Researcher: The target is a sulfotransferase family 2 domain-containing protein from Seohaeicola, possibly just one domain of it, and the binder is a 68-residue minibinder.

Target sequence: MIISRSHNFVFIHIAKNGGTSVEFVLKQYGIKGLNRTHLNEAISMLPYQRAPENMVHPPHMNACWIRDRIGHDIFDNMFTFAIVRNPFDQMVSRYEYVRQNKRHHSHRAAARLNFSDFLTIQRWRNWNFTKTQHSKVADKQGNIVVKKIYRFECFSEILPDVTSILGLPQPDIMPHSNASERKPYQEYYDKSSRHFVEKHFRKDLEFFEYSFD

Starting binder: MSLKEKVKRVKEKYEDVILFGEDNGEDEEIIEEMFKLARELRKKKNFDLLEELIVFMVENYFDGNGEY

Computed backbone of the complex, before any changes:
Amino acid sequence: MIISRSHNFVFIHIAKNGGTSVEFVLKQYGIKGLNRTHLNEAISMLPYQRAPENMVHPPHMNACWIRDRIGHDIFDNMFTFAIVRNPFDQMVSRYEYVRQNKRHHSHRAAARLNFSDFLTIQRWRNWNFTKTQHSKVADKQGNIVVKKIYRFECFSEILPDVTSILGLPQPDIMPHSNASERKPYQEYYDKSSRHFVEKHFRKDLEFFEYSFD
Amino acid sequence: MSLKEKVKRVKEKYEDVILFGEDNGEDEEIIEEMFKLARELRKKKNFDLLEELIVFMVENYFDGNGEY
Repeated sequence: MIISRSHNFVFIHIAKNGGTSVEFVLKQYGIKGLNRTHLNEAISMLPYQRAPENMVHPPHMNACWIRDRIGHDIFDNMFTFAIVRNPFDQMVSRYEYVRQNKRHHSHRAAARLNFSDFLTIQRWRNWNFTKTQHSKVADKQGNIVVKKIYRFECFSEILPDVTSILGLPQPDIMPHSNASERKPYQEYYDKSSRHFVEKHFRKDLEFFEYSFD
Repeated sequence: MSLKEKVKRVKEKYEDVILFGEDNGEDEEIIEEMFKLARELRKKKNFDLLEELIVFMVENYFDGNGEY
């Protein structure tokens, strides 16, 4: 997430949607908060009996949380935006990240799991795993509260549009999404894993008009 | 100031810096202040206040960078 009062924007960073590449360009214009390195250090300070696997992880870091704190008038006068991705593709991106990241505490277990078992185990171990992308950018009534939703599938168009709207310099070299490292996401799915995404990420499919195909 | 009041103050200051601060390292400064207090709480074995502070940091972690 980036908040820029001086350049009048809020970027709602939804994980696994190319937001790291966008933040790399835009971080010079705004403030970032606590990151994953901070989180890992903080958790390591607790005694073993208080380990975070039992910790509530509510989604305080969404568009409505920011809007309620800075004021609706300020937020609604800022350029507020997020990037969404097909949730079928997003889940595969999560799976491959854990399997490829040897430093991840769940890496060794995840490397032995097929994709369907990964989804089931992550749902059981991480209550936040089935939080929708819609929940990051919508109010309690389900209405989108950010001004612009970009699609990961149109990644090359995002920064040119954002910089044009904000009157910022376009970058000399556009970052690319890293989406081409694996087989097509459809090949990871069976009936069980497809049903899992259709059930838990229905709002992402409906509101952002995604399908399996 | 009591440890409880210190925890309350750093939580409020973090939110103020994230929402209203300038791009001049204020977020890095308050994050460092939070970790300094967490180390003090751990050294003093005040695990209830330590947990309160760590839970706040986990709940206010805003991380598309961090992948979950």

Where does the binder sit?

Modeller: Its second and third helices cover a largely hydrophobic target patch including L34, L39, A42, M45 and L46, while its first helix reaches target W65, R69 and I70. All structures and outcomes here are computed, not measured.

Researcher: Take a binder mutant with F to L at position 20, E to D at position 59 and E to M at position 67. Does that do anything to binding at all?

Modeller: Yes, it greatly weakens predicted binding. Binder F20 rested on target I70 and binder E59 on target H60, while E67, in the binder's tail, made only glancing contact. The mutant cannot be placed reliably, so the cause is unclear. The start remains the running best.

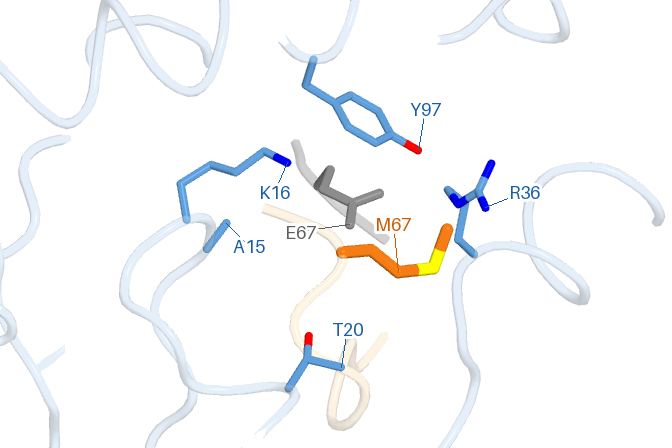
E to M at position 67, overlaid on the earlier pose, with the old side chain gray, the new one orange and target A15, K16, R36 and Y97 blue. Each close-up shows one of several predicted models, with close polar atoms joined by dashes; some don't hold up in repeat predictions, and the text doesn't count them.

Researcher: Give a verdict on L to I at position 19 with A to F at position 38: tighter, looser or the same?

Modeller: About the same, as modelled, so neither is kept. In helix 1, I19 retains target R69 but gives up W65, I66 and I70. In helix 2, F38 reaches target A42 as well as M45. The effects may cancel, though the pose also shifts.

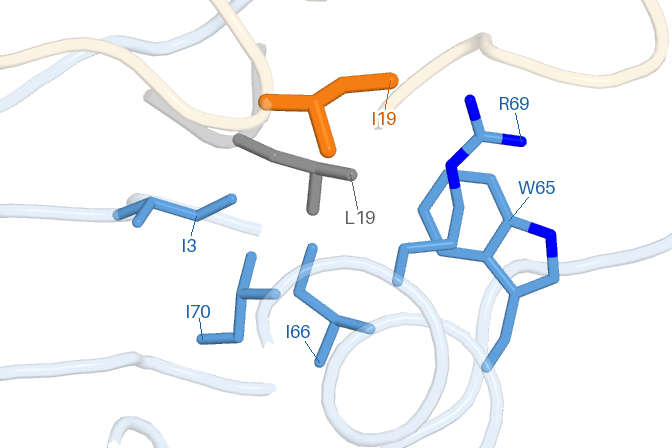
L to I at position 19, with target W65, I66, R69 and I70.

Researcher: Gain, loss or no change from A to L at position 38, E to Q at position 59 and Y to F at position 61?

Modeller: A predicted gain, and all three enter the running best. Binder L38 adds target A42 to M45, plausibly filling hydrophobic space. In helix 3, the now uncharged position 59 moves from target H60 to P59, and F61 keeps target L34, N35, R36 and L39 without a hydroxyl. No replacement can be credited alone.

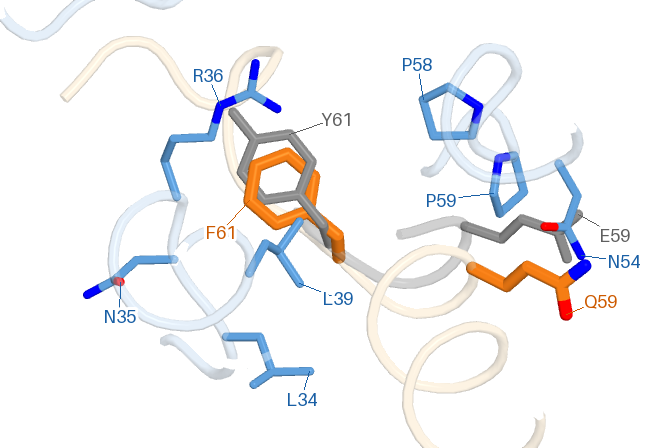
Y to F at position 61 and E to Q at position 59, with target L34, R36, L39 and P59.

Researcher: Does binding respond to F to W at position 35, R to D at position 39 and Y to F at position 68?

Modeller: Yes, it is predicted to weaken sharply. Binder W35 covers the same target H38, E41, A42 and M45, D39 loses a faint touch on target M45, and F68 settles against target L39, P52, E53 and V56. Binder L38 loses target A42, perhaps crowded by the larger ring at 35.

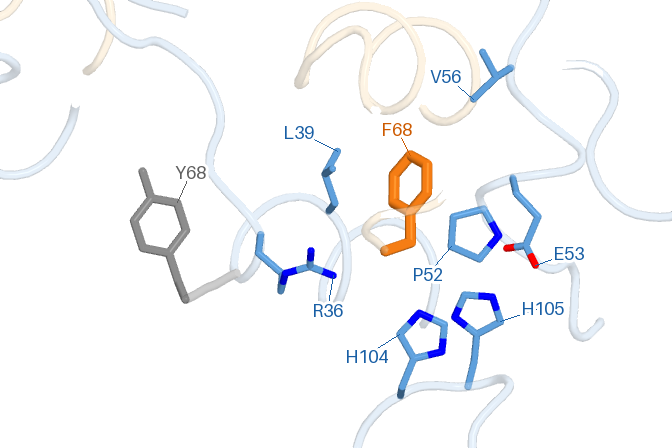
Y to F at position 68, with the old binder overlaid on the new pose near target L39, P52, E53 and V56.

Researcher: Tighter, looser or the same with L to I at position 19 and D to S at position 23?

Modeller: Looser, by prediction. Binder I19 stops packing against target R69 and I70, again suggesting that isoleucine's early branch fits less well than leucine. In the binder's loop, S23 trades a hydrogen bond with target S6 for one to the backbone of target Q28. Either replacement could be responsible.

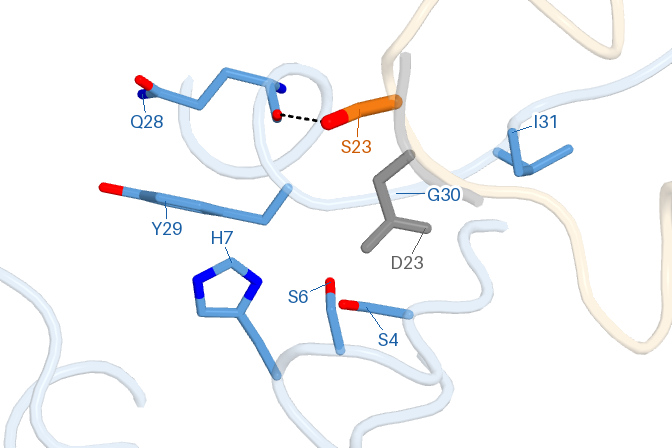
D to S at position 23, with target S6, Q28, Y29 and G30.

Researcher: Is E to W at position 22 with I to S at position 31 a gain, a loss or no change?

Modeller: A large computed loss, with no dependable pose. Binder E22 only grazed target I31, whereas the binder's own I31, in helix 2, lay against target G33, L34 and H38. Small, polar serine probably cannot supply that packing, though the bulky tryptophan may also interfere.

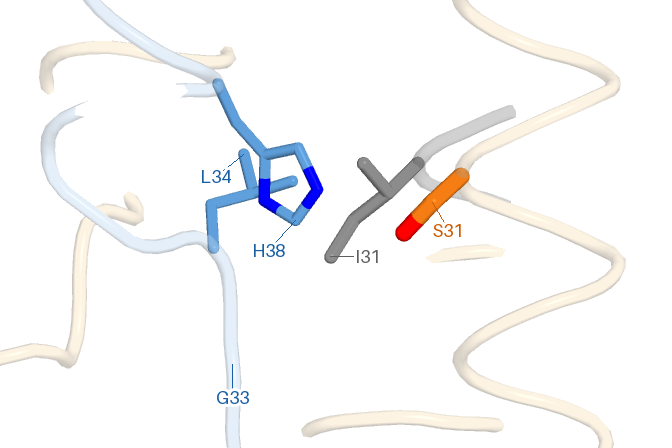
I to S at position 31, with target G33, L34 and H38.

Researcher: Does M to L at position 57 do anything on its own?

Modeller: Yes, it weakens modelled binding. From helix 3, methionine spanned target L34 and A42, but leucine reaches only L34, and binder L38 loses A42 too. The longer, flexible chain seems better at bridging this patch.

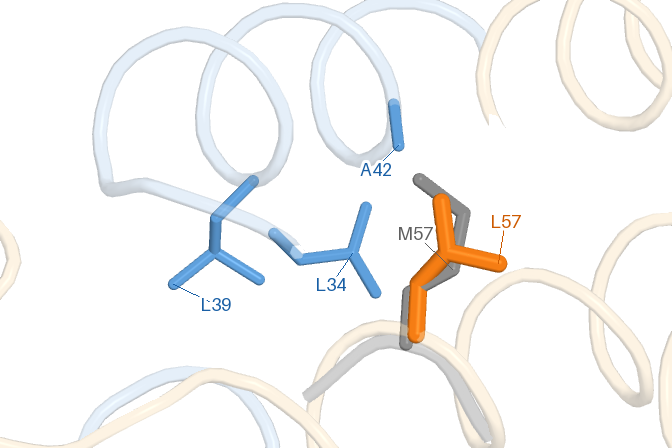
M to L at position 57, with target L34, L39 and A42.

Researcher: Your verdict on E to M at position 22, F to Y at position 47 and E to S at position 51?

Modeller: Much looser in the prediction. Binder M22 gains target S6, Y47 adds target R50 to P47, and S51, like the glutamate, only skims target L46. These contacts do not explain the drop.

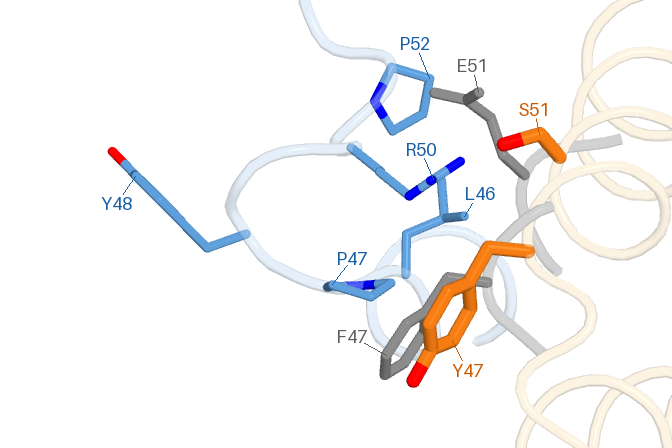
E to S at position 51 and F to Y at position 47, with target L46, P47, Y48 and R50.

Researcher: Gain, loss or no change from E to Q at position 22, F to Y at position 35 and Y to Q at position 68?

Modeller: A predicted loss. Binder Q22 stays peripheral, Y35 adds a hydrogen bond to the backbone of target H38, and Q68 meets target K16 and T20. Meanwhile, binder L19, D23 and I31 lose target R69, S6 and G33 respectively, which may outweigh the new polar contacts.

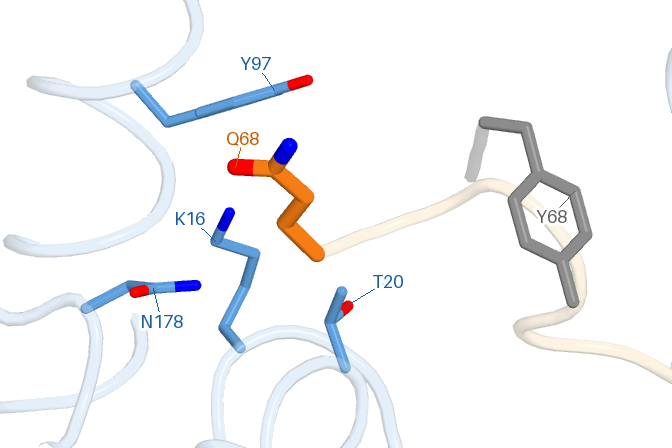
Y to Q at position 68, with the old binder overlaid on the new pose near target K16, T20 and Y97.

Researcher: Does Y to L at position 68 affect binding at all?

Modeller: Yes, it strengthens predicted binding and joins the running best. Tyrosine brushed target Y97, and leucine merely brushes target E53, R94 and N126. The benefit may be indirect, since binder E51, V55 and V58 gain packing against target L46, M55 and I43 respectively.

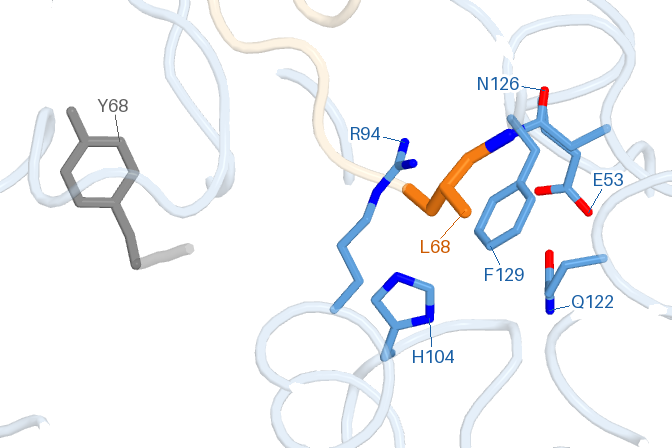
Y to L at position 68, with the old binder overlaid on the new pose near target E53, R94 and N126.

Researcher: Tighter, looser or the same for E to A at position 51 with D to L at position 63?

Modeller: Far looser, as computed. In the running best, E51 forms a salt bridge with target R50 and a hydrogen bond with target Y48, while D63 hydrogen-bonds to the backbone of target H60. Nonpolar side chains at these helix 3 positions can do none of that, a likely reason for the drop.

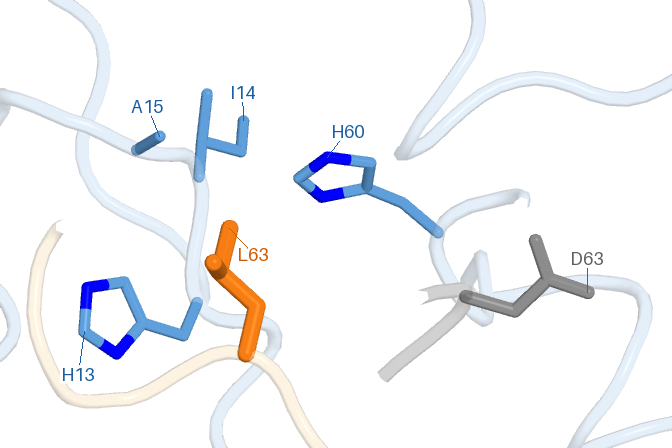
D to L at position 63, with the old binder overlaid on the new pose near target H13, A15 and H60.

Researcher: Gain, loss or no change from N to H at position 65?

Modeller: A modelled loss. At the end of helix 3, both side chains sit just within reach of target H13 and L34, so the contacts offer no clear reason.

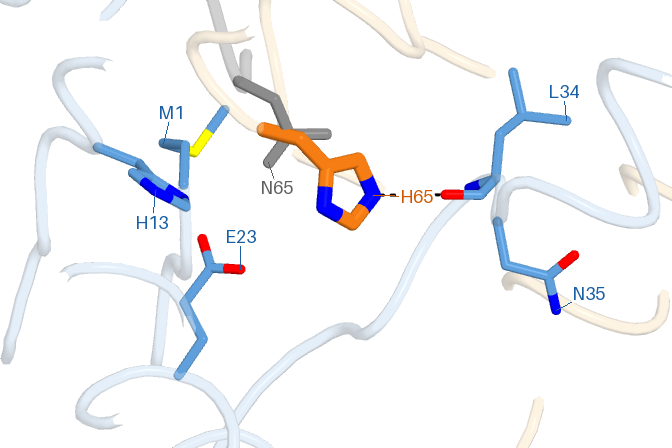
N to H at position 65, with target M1, H13, E23 and L34.

Researcher: Does E to D at position 15 make any difference to binding?

Modeller: Yes, it is predicted to weaken it greatly. In helix 1, glutamate lay against target W65, whereas the shorter aspartate forms a salt bridge with target R69. Binder F20 loses target I70, and binder E51 its bridge to target R50, so the shorter reach may unsettle the wider interface.

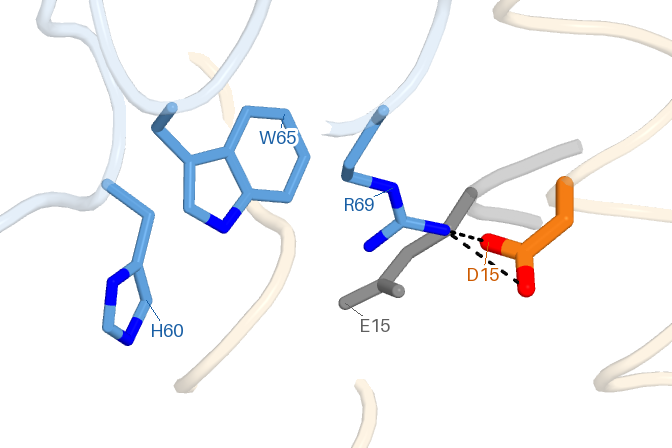
E to D at position 15, with target H60, W65 and R69.

Researcher: Give a verdict on L to W at position 19 with F to Y at position 61.

Modeller: Looser, as predicted. Binder W19 keeps target W65 and R69 and adds I3, but loses I66 and I70. Binder Y61 loses target R36. Both larger side chains may fit less well, though their effects cannot be separated.

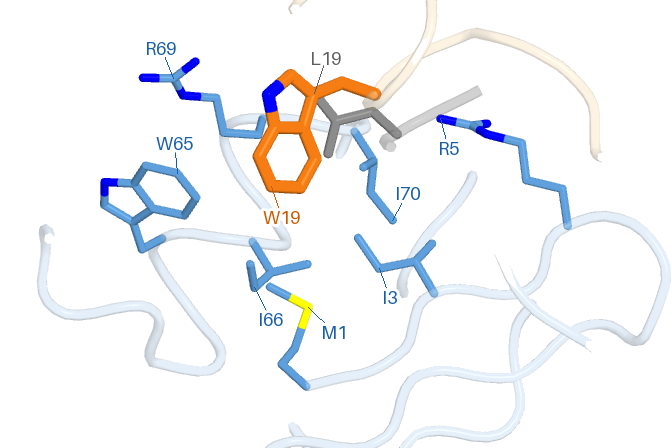
L to W at position 19, with target I3, W65, I66, R69 and I70.

Researcher: Gain, loss or no change from D to N at position 63 with N to H at position 65?

Modeller: A computed loss. Binder N63 gives up the hydrogen bond to the backbone of target H60, while H65 makes one with target T20. The histidine was unfavorable alone, so the missing charge at 63 need not be the cause.

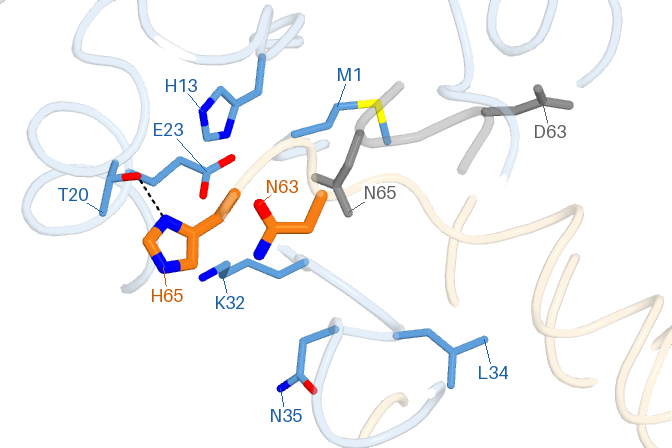
D to N at position 63 and N to H at position 65, with the old binder overlaid on the new pose near target M1, H13 and T20.

Researcher: Does E to D at position 22 do anything to binding?

Modeller: Yes, predicted binding becomes much weaker. Glutamate grazed target I31, and aspartate only grazes target S6, G30 and I31. Farther away, binder V58 loses target P52 and binder Q59 shifts from target H60 to P59, but the contacts hardly explain so large an effect.

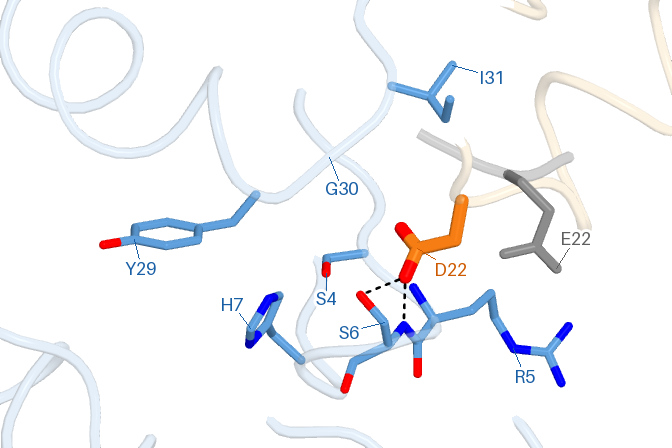
E to D at position 22, with target S6, G30 and I31.

Researcher: Tighter, looser or the same with D to G at position 23 and I to V at position 54?

Modeller: Looser, as modelled. Binder G23 largely lets go of target G30 and may make the loop too flexible. In helix 3, V54 keeps target A42, I43 and L46 and adds M55, although binder E51 loses its salt bridge with target R50.

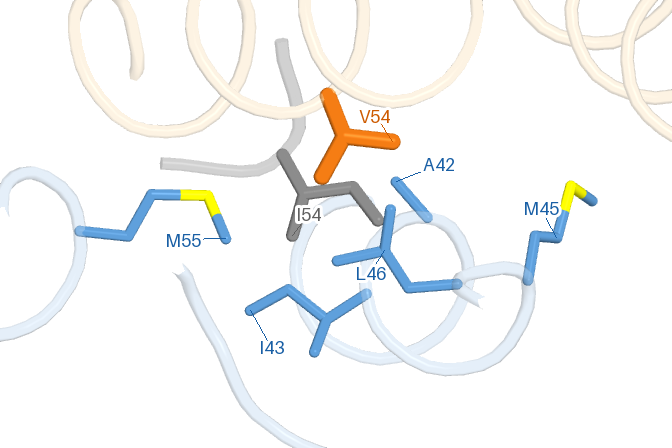
I to V at position 54, with target A42, I43, L46 and M55.

Researcher: Gain, loss or no change from V to S at position 55 with N to M at position 60?

Modeller: A predicted gain, and both enter the running best. In helix 3, S55 eases away from target M55, while M60 exchanges a hydrogen bond with target H60 for packing against target M61. Binder M34 gains target L34, and binder R39 and I54 gain target M45. Added nonpolar contact may explain the result, but neither replacement is tested alone.

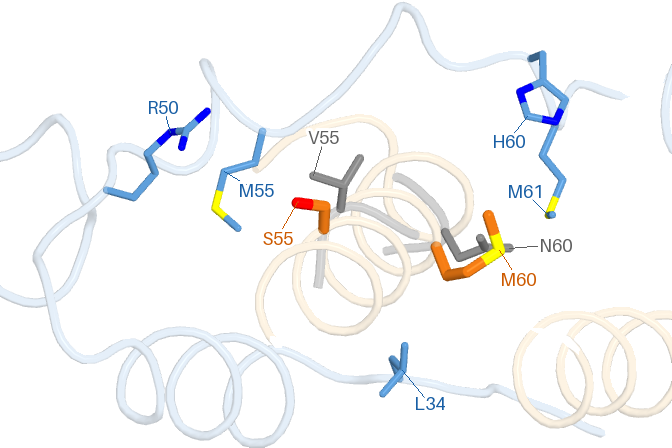
N to M at position 60 and V to S at position 55, with target M55, H60 and M61.

Researcher: Which design is best overall?

Modeller: That one, carrying L38, S55, Q59, M60, F61 and L68. It is predicted to bind far better than the start, with a confidently modelled interface.

Final binder: MSLKEKVKRVKEKYEDVILFGEDNGEDEEIIEEMFKLLRELRKKKNFDLLEELISFMVQMFFDGNGEL

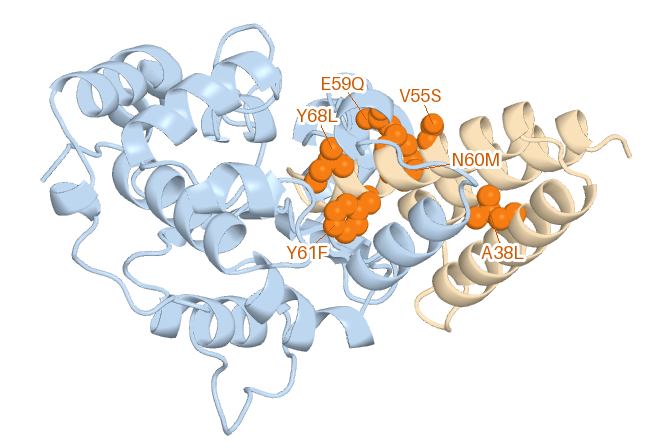
The whole final complex, with the target pale blue, the binder pale orange and side chains that differ from the start as orange spheres.

Researcher: What does this target want from a binder?

Modeller: The predictions favor hydrophobic cover over target L34, L39, A42, M45 and L46. The binder supplies it with aliphatic I31, L38, I54 and V58, aromatic F35 and F61, and flexible M57. Alongside, binder L19 and F20 meet target I70, and binder M60 meets target M61.

At the edges, they favor keeping binder E51 opposite target Y48 and R50, and aspartates at 23 and 63, though that evidence comes from combined replacements. Single replacements favor glutamate over aspartate at binder positions 15 and 22, methionine over leucine at 57, asparagine over histidine at 65, and leucine over tyrosine at 68. Less certainly, the predictions argue against serine at 31, larger rings at 35, and isoleucine or tryptophan at 19.